Client: The target is a bacterial glutaredoxin: MDNKATKPIHVYTTTYCPYCVSAKKLLESLGLTYAETNLDNDPELRARLSRENNGWRTVPMIFIGDHFVGGFTDLKSLHDAGKLNELL

The starting antibody Fv is: VH: QVQLVQSGAEVKKPGSSVKVSCKASGYSLDYLKASWVRQAPGQGLEYLGIIDIIVLRTNYNEKFKGRVTITADKSTSTAYMELSSLRSEDTAVYYCARGGSFGYRSDKKPLVWGQGTMVTVSS VL: DVVMTQSPLSLPVTLGQPASISCRSSQSLVDSFGDNYLYWFQQRPGQSPRRLIYKASNLDSGVPDRFSGSGSGTDFTLKISRVEAEDVGVYYCMQGFENPKTFGQGTKLEIK

Backbone model:
């Protein structure tokens, strides 16, 4: 990537979440850094994230800048379609 | 300064469909969400829905379930709103707004509006 | 749907005097972090809407500081400290807490 003006990536997770592991591994395999917040003991933050994103209830919740990407399958679909760099 | 240009006014018959476009001048990541709002003559504002033009995730006002479709073409920086099965009460100015979201994570970003598109439904 | 009720619906004001517009929601708009999902918009005659205030009290970029928002929960107020001729238009509150997002009926501000 010749221009590395990347947006911050944030992954919201819970403990014992296989799709959360998959999302992090995909990002790491692409050399992308990300922040992680575990929601196990933060139901108020989880409720806010859900409300702000049209009632989304599952983890992982993946953000690139202001864009809510969705979960692992959504991240992978963007990657496979070659569209992930457009968010970065 | 980003500007939004909407397609021109339309006169439609009941039962038909209309598709309104909203094009941003220049590409900017700050303006990748598009919201649609309408205003019937002499009335207030009514929310229709939103799209993120990259991930193509939509959310619609359930009042319009099955009649409204919001789409986007990232390559032209254009969002679209299509309303089907038109009725006389759908006569309104249709606005797009891009940037900051209504009650979403990106509220701090500027919210820019198109000029509006008058849709008149008459028999 | 959350019902948003504005008062007054018509607001004649003398130039240079203050103006105050009330907005009441049918349910609380505050979350557990203290943020109120209440927004104020201005629509000048013949123009598109313009957001003035987000999350009850935060002034949008480019909005004059004579505008301010206050309130929490179900009761909110937009104030203009000194009305200027350019402030003529219709003001709307909107809730962003629940879908669908809903607007108040509008308050028409006029210079008398």
């Amino acid at each position: 990537m010749d221009n590395k003006a990347t947006k911050p990536i944030h992954v919201y997770t819970t403990t014992y979440c296989p799709y959360c592991v998959s999302a992090k591994k995909l990002l790491e395999s692409l050399g992308l850094t990300y922040a992680e917040t575990n929601l196990d003991n933060d139901p108020e933050l989880r409720a806010r994230l859900s409300r702000e994103n049209n009632g989304w209830r599952t983890v992982p919740m993946i953000f690139i800048g202001d864009h809510f990407v969705g979960g692992f399958t959504d991240l992978k679909s963007l990657h496979d379609a070659g569209k992930l760099n457009e968010l970065l | 300064q980003v500007q939004l240009v909407q397609s021109g006014a339309e006169v439609k018959k009941p039962g038909s469909s209309v598709k309104v476009s909203c094009k941003a001048s220049g590409y900017s990541l700050d303006y990748l969400k598009a919201s649609w709002v309408r205003q019937a003559p002499g009335q207030g504002l009514e929310y229709l829905g939103i799209i993120d033009i990259i991930v193509l995730r939509t959310n619609y006002n359930e009042k319009f379930k099955g009649r409204v479709t919001i789409t986007a073409d990232k390559s032209t920086s254009t969002a679209y709103m299509e309303l089907s099965s038109l009725r006389s009460e759908d006569t309104a100015v249709y606005y797009c707004a891009r940037g900051g979201s209504f009650g979403y994570r990106s509220d701090k970003k500027p919210l820019v509006w198109g000029q509006g598109t008058m849709v008149t439904v008459s028999s | 749907d959350v019902v948003m009720t504005q008062s007054p619906l018509s607001l004649p004001v003398t130039l240079g005097q203050p103006a105050s517009i009330s907005c009441r929601s049918s349910q609380s708009l505050v979350d557990s972090f203290g943020d109120n999902y209440l927004y104020w918009f201005q629509q000048r005659p013949g123009q598109s809407p313009r957001r003035l205030i987000y999350k009850a009290s935060n002034l949008d970029s480019g909005v004059p500081d004579r505008f301010s928002g206050s309130g929490s929960g179900t009761d909110f107020t937009l104030k203009i400290s000194r009305v200027e001729a350019e402030d003529v238009g219709v003001y709307y509150c909107m809730q962003g807490f629940e879908n669908p997002k809903t607007f108040g009926q509008g308050t028409k501000l006029e210079i008398k």

Consultant: All structures and binding effects here are computed predictions, not laboratory measurements.

Client: Could you check whether H:p.Lys33Tyr with L:p.Phe33Ser gives the target a stronger partner than the starting design? I number each chain sequentially, with H: for heavy, L: for light and no prefix for the target. H:Lys33 hydrogen-bonds to the Asp66 backbone, and L:Phe33 rests against Glu44, Leu45 and Arg48.

Consultant: No, a weaker one is predicted. H:Tyr33 only grazes Phe68, and L:Ser33 hardly reaches Arg48. Losing either the hydrogen bond or the ring's broad contact with the target helix could explain it.

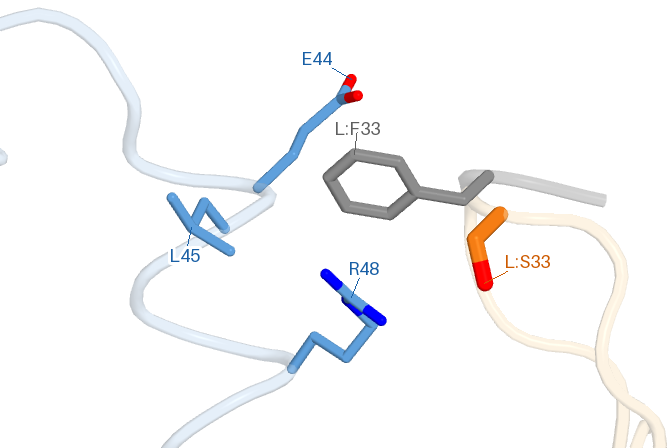
L:p.Phe33Ser is shown with the old side chain gray, the new one orange, and target Glu44, Leu45 and Arg48 blue. Each close-up shows one of several predicted models, with close polar atoms joined by dashes; the discussion ignores those that don't recur across predictions.

Client: In the model, does H:p.Asp52His with L:p.Phe33Tyr tighten or loosen the complex? H:Asp52 hydrogen-bonds to His67, and L:Phe33 covers that same helix.

Consultant: Neither; modelled binding is about the same, so the starting design remains the current lead. The pose shifts, and H:His52 bonds to the Phe68 backbone. L:Tyr33 keeps the helix contacts and adds hydrogen bonds to Asp42 and the Leu45 backbone. Losses elsewhere, including the H:Lys33 bond, may offset these gains.

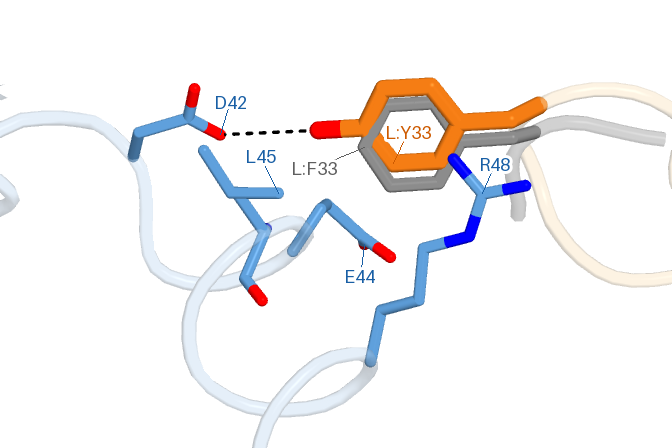
L:p.Phe33Tyr is shown with target Asp42, Glu44, Leu45 and Arg48.

Client: I'm tempted to drop H:p.Asp52Asn with H:p.Tyr104Phe from the panel. The old residues contact His67 and Glu52, respectively. Would I miss a better binder?

Consultant: Yes, keep it; it is predicted to bind better and becomes the current lead. In a shifted pose, H:Asn52 hydrogen-bonds to the Phe68 backbone. H:Phe104 lies against Arg48, Leu49 and Glu52, and its backbone bonds to Glu52. Either mutation could be responsible.

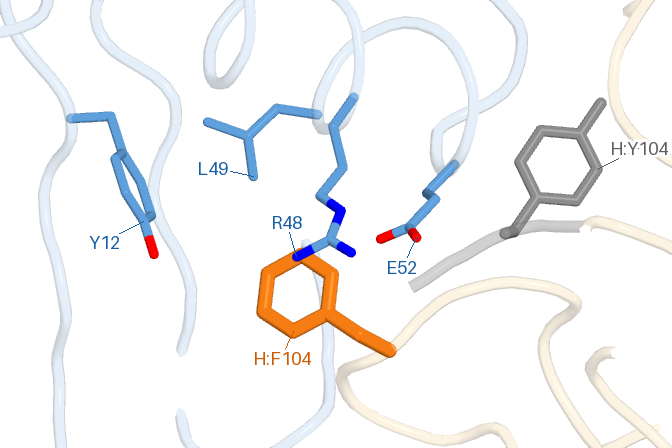
H:p.Tyr104Phe is shown with target Tyr12, Arg48, Leu49 and Glu52, the old binder overlaid on the new pose.

Client: Does H:p.Asp30Asn with L:p.Phe33Asp make a stronger partner than the current lead? H:Asp30 skims His67, while L:Phe33 still covers Glu44, Leu45 and Arg48.

Consultant: No, a weaker one in the prediction. H:Asn30 remains peripheral. L:Asp33 forms a salt bridge with Arg48 but gives up the packing, suggesting that this patch favors a ring over another charge.

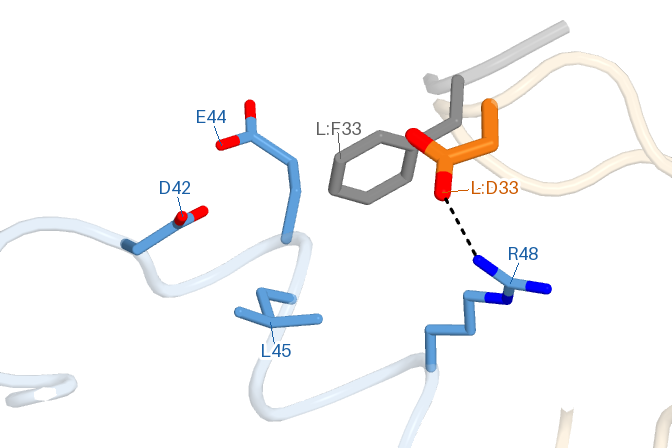
L:p.Phe33Asp is shown with target Asp42, Glu44, Leu45 and Arg48.

Client: Does H:p.Leu32Asn with L:p.Phe97Gln tighten or loosen the complex? H:Leu32 brushes His67 and Leu87; L:Phe97 meets Arg51 through packing and a backbone hydrogen bond.

Consultant: It loosens the modelled complex. H:Asn32 gains a hydrogen bond to His67 and L:Gln97 keeps both Arg51 interactions, so the contacts don't explain the decline.

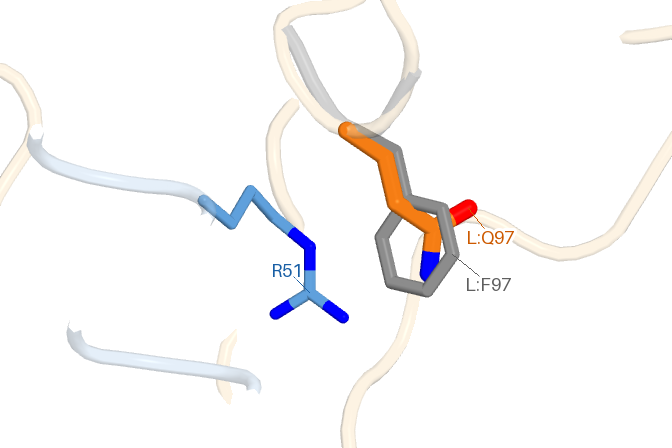
L:p.Phe97Gln is shown with target Arg51.

Client: Would dropping H:p.Asn52Pro with H:p.Arg57His mean missing a better binder? H:Asn52 bonds to the Phe68 backbone; H:Arg57 lies against Trp56 and pairs with Asp74.

Consultant: No, drop it; predicted binding declines sharply. H:Pro52 just reaches Asn54, while H:His57 contacts Trp56 and bonds to the Asn54 backbone. The likely costs are the Phe68 bond, which proline's side chain cannot make, and the Asp74 salt bridge.

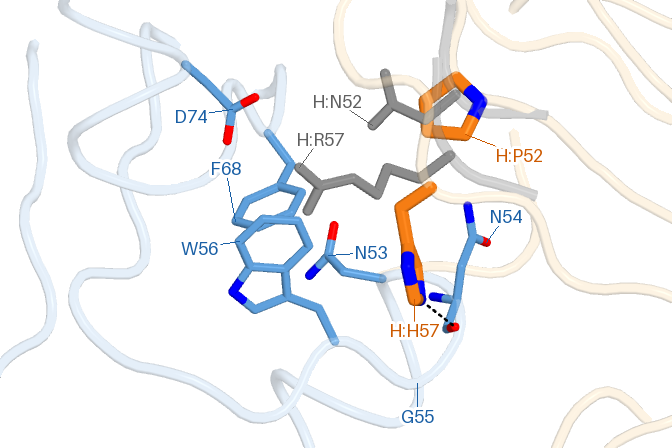
H:p.Arg57His and H:p.Asn52Pro are shown with target Asn54, Trp56, Phe68 and Asp74.

Client: Could you check whether H:p.Asn59Ala with H:p.Arg105Ile makes a stronger partner? H:Asn59 touches Asn54; H:Arg105 touches Phe63 and hydrogen-bonds to Tyr12 and the Gly65 backbone.

Consultant: No, a roughly equivalent one is predicted, and the current lead stays. H:Ala59 still touches Asn54, and H:Ile105 meets Glu52. Gains elsewhere, including a salt bridge from H:Lys74 to Glu86, may balance the lost bonds.

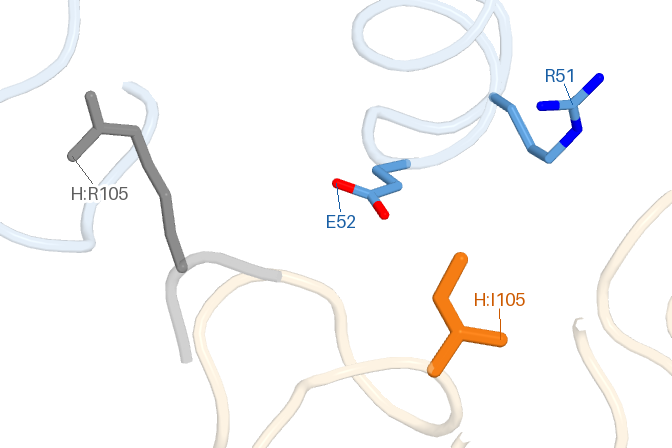
H:p.Arg105Ile is shown with target Arg51 and Glu52, the old binder overlaid on the new pose.

Client: Is the complex tighter or looser with H:p.Gly103Phe and L:p.Phe97His? H:Gly103 scarcely contacts Glu52, and L:Phe97 sits against Arg51.

Consultant: Looser, in the model. H:Phe103 reaches Tyr12, Leu49 and Phe63, but neighboring H:Phe104 loses Arg48 and Leu49. L:His97 retains the Arg51 contacts. The added bulk may disturb the heavy-chain loop, though the histidine could also contribute.

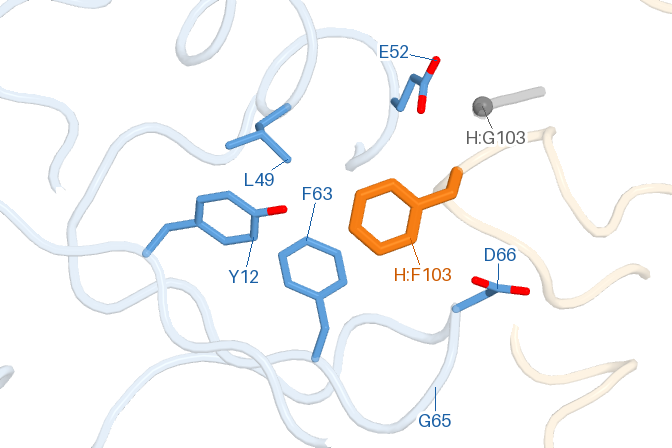
H:p.Gly103Phe is shown with target Tyr12, Leu49, Glu52 and Phe63.

Client: I'm tempted to drop the candidate with H:p.Asp30Leu and H:p.Phe102Arg. The old residues only graze His67 and Glu52, respectively. Would I miss a better binder?

Consultant: No, drop it; computed binding declines. H:Leu30 has no lasting contact. H:Arg102 forms a salt bridge with Asp66, but H:Asn52 loses its Phe68 bond, which may matter more.

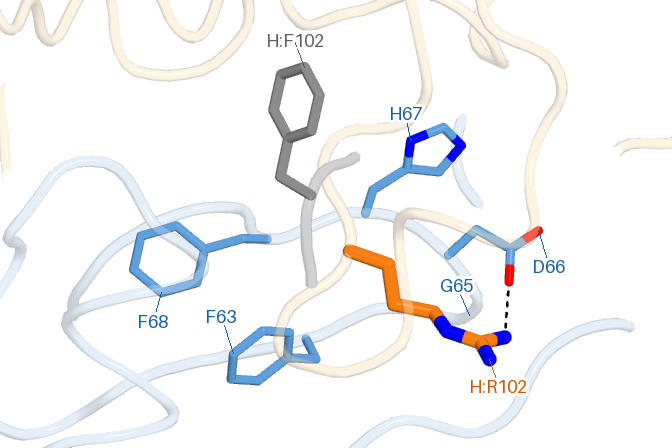
H:p.Phe102Arg is shown with target Phe63, Asp66 and Phe68, the old binder overlaid on the new pose.

Client: Does H:p.Gly103Lys with L:p.Phe97Leu give the target a stronger partner? H:Gly103 brushes Glu52, and L:Phe97 both touches and bonds to Arg51.

Consultant: No, a much weaker one is predicted. H:Lys103 contacts Tyr12, Leu49, Phe63 and Asp66, yet L:Leu97 loses the backbone bond to Arg51, and H:Asn52 lets go of Phe68. Making room for a large side chain at H:103 may again cost existing interactions.

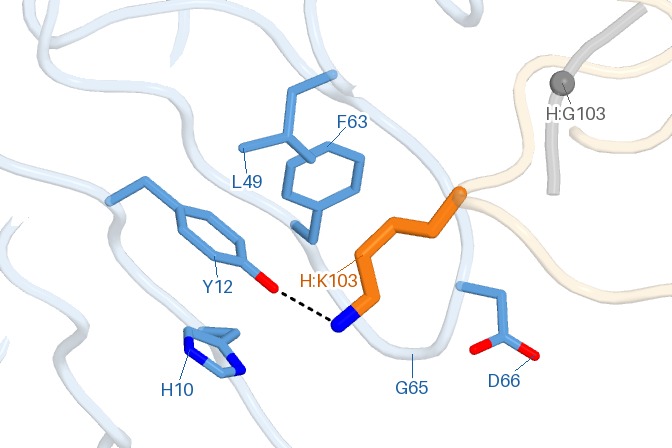
H:p.Gly103Lys is shown with target Tyr12, Leu49, Phe63 and Asp66, the old binder overlaid on the new pose.

Client: Does H:p.Val55His with L:p.Ser32Lys tighten or loosen the complex? H:Val55 touches Val69 and Asp74, and L:Ser32 touches Glu44.

Consultant: It tightens the modelled complex, and this candidate becomes the current lead. H:His55 nestles against Trp56, Phe68 and Asp74, while L:Lys32 stays beside Glu44. Contact with the aromatic residues may help, as may a positive charge near the glutamate, although no salt bridge appears there.

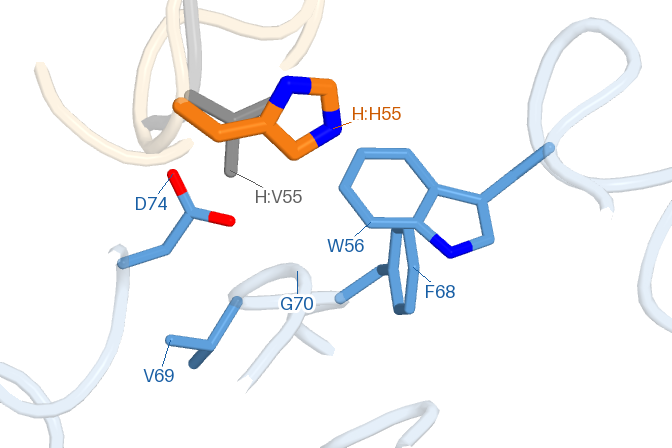
H:p.Val55His is shown with target Trp56, Phe68, Val69 and Asp74.

Client: Would I miss a better binder by dropping H:p.Ile54Thr with H:p.His55Trp? H:Ile54 contacts His67, Val69 and Leu87; H:His55 contacts Trp56, Phe68 and Asp74.

Consultant: No, drop it; predicted binding falls steeply. H:Trp55 keeps those neighbors and adds Val69 and Gly70, but H:Thr54 makes no stable contact. The small polar threonine probably suits this largely hydrophobic patch poorly, and tryptophan's bulk may also hurt.

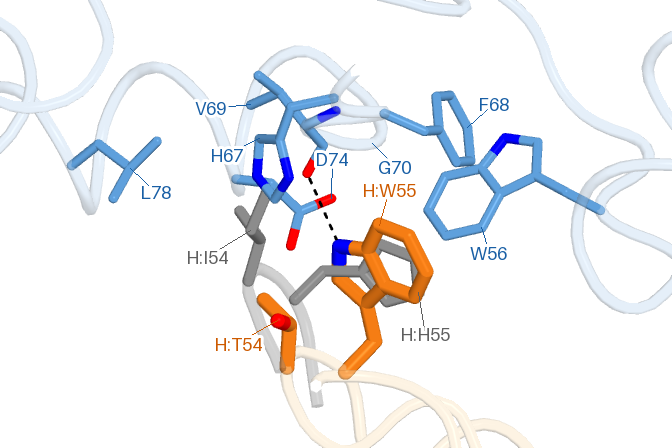
H:p.His55Trp and H:p.Ile54Thr are shown with target Trp56, His67, Phe68, Val69 and Asp74.

Client: Could you check whether L:p.Asp31Ser with L:p.Lys55Arg makes a stronger partner? L:Asp31 forms a salt bridge with Arg48, and L:Lys55 forms one with Glu52.

Consultant: No, a far weaker one in the prediction. Neither replacement holds a steady contact, so the missing salt bridges are the likely cause. Arginine preserves lysine's charge but apparently not its fit.

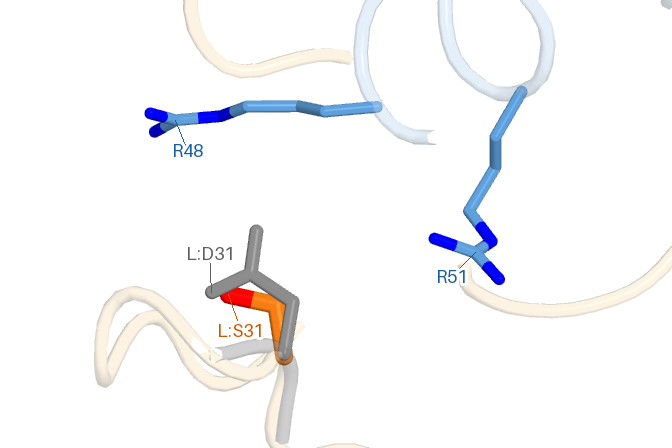
L:p.Asp31Ser is shown with target Arg48 and Arg51.

Client: Is the complex tighter or looser with H:p.Asn52Ile and L:p.Tyr37Leu? H:Asn52 bonds to the Phe68 backbone; L:Tyr37 leans on Arg51 and Glu52 and hydrogen-bonds to the latter.

Consultant: Much looser, by prediction. The model cannot place this candidate reliably, so its contacts are unknown. Neither new side chain can hydrogen-bond, which plausibly removes polar anchors from both chains.

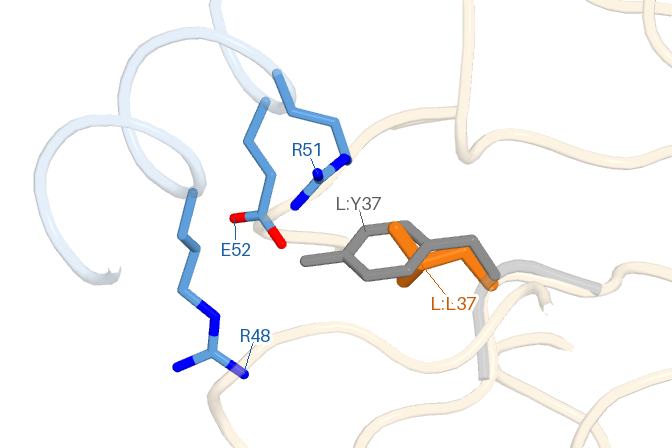
L:p.Tyr37Leu is shown with target Arg48, Arg51 and Glu52, the variant overlaid on the earlier design's pose.

Client: I'm tempted to drop H:p.His55Ile with H:p.Phe104Gln. H:His55 meets Trp56, Phe68 and Asp74; H:Phe104 meets Arg48, Leu49 and Glu52. Would I miss a better binder?

Consultant: Yes, keep it; predicted binding improves, making it the current lead. H:Ile55 fits against Phe68, Val69 and Asp74, and H:Ile54 trades Val69 for Leu78. H:Gln104 gives up the ring's packing and hydrogen-bonds to the Glu52 backbone. The gain could come from better hydrophobic fit, that bond, or both.

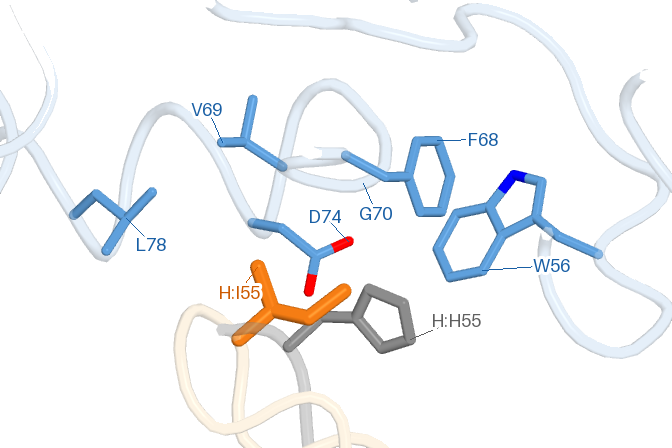
H:p.His55Ile is shown with target Trp56, Phe68, Val69, Asp74 and Leu78.

Client: Does H:p.Ile55Leu with L:p.Lys32Glu give the target a stronger partner? H:Ile55 touches Phe68, Val69 and Asp74, and L:Lys32 touches Glu44.

Consultant: No, a much weaker one is predicted. The pose shifts, H:Leu55 meets Val69, Leu78 and Leu87, and the bonds from H:Asn52 to Phe68 and H:Asn59 to Asn54 disappear. L:Glu32 remains against Glu44. Repulsion between those acids or leucine's different branching could be responsible.

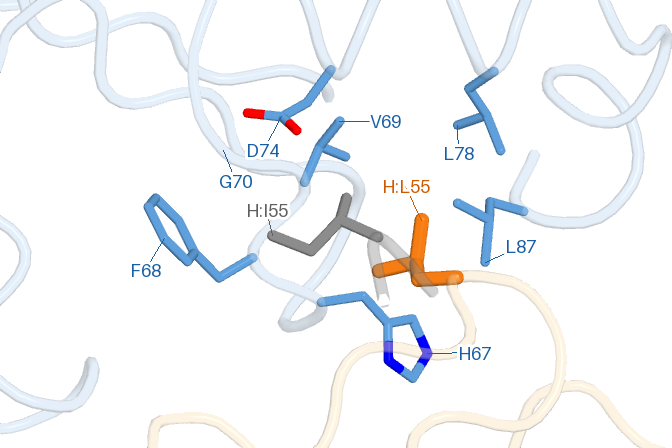
H:p.Ile55Leu is shown with target Phe68, Val69, Asp74, Leu78 and Leu87.

Client: Which design comes out best overall?

Consultant: The one carrying H:p.Asp52Asn, H:p.Val55Ile, H:p.Tyr104Gln and L:p.Ser32Lys, which is predicted to bind far better than the start: VH: QVQLVQSGAEVKKPGSSVKVSCKASGYSLDYLKASWVRQAPGQGLEYLGIINIIILRTNYNEKFKGRVTITADKSTSTAYMELSSLRSEDTAVYYCARGGSFGQRSDKKPLVWGQGTMVTVSS VL: DVVMTQSPLSLPVTLGQPASISCRSSQSLVDKFGDNYLYWFQQRPGQSPRRLIYKASNLDSGVPDRFSGSGSGTDFTLKISRVEAEDVGVYYCMQGFENPKTFGQGTKLEIK

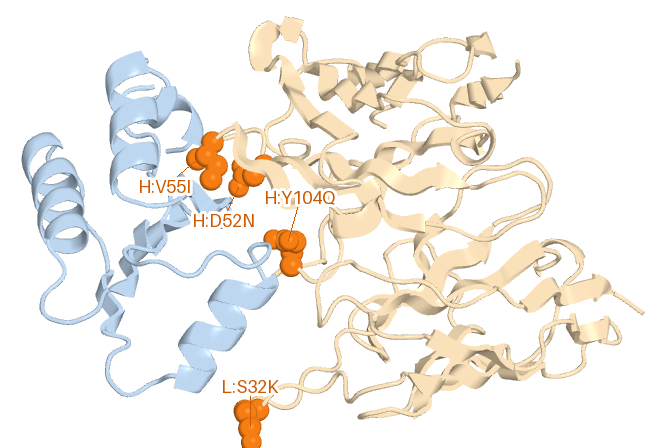
The whole final complex is shown with the target pale blue, the binder pale orange, and side chains that differ from the start as orange spheres.

Client: What does this target want from a binder?

Consultant: The mutations come in pairs, so individual preferences are inferences. On the heavy chain, the predictions favor a hydrogen bond from H:Asn52 to the Phe68 backbone, beside isoleucines at H:54 and H:55 that together cover His67, Phe68, Val69, Leu78 and Leu87. Around them, H:Arg57 pairs with Asp74, while the amides H:Asn59 and H:Gln104 bond to the target backbone.

On the light chain, they favor an aromatic ring at L:33 over the helix, L:Tyr37 bonding to Glu52, and L:Phe97 against Arg51. They also favor complementary charges: L:Asp31 at Arg48, L:Lys55 at Glu52, and L:Lys32 near Glu44.

They disfavor candidates with nonpolar residues at H:52, bulk at H:103, small polar residues at H:54 or L:33, or an acid at L:32. Even conservative swaps, such as leucine at H:55 or arginine at L:55, call for caution, and extra contacts alone are no guarantee of better predicted binding.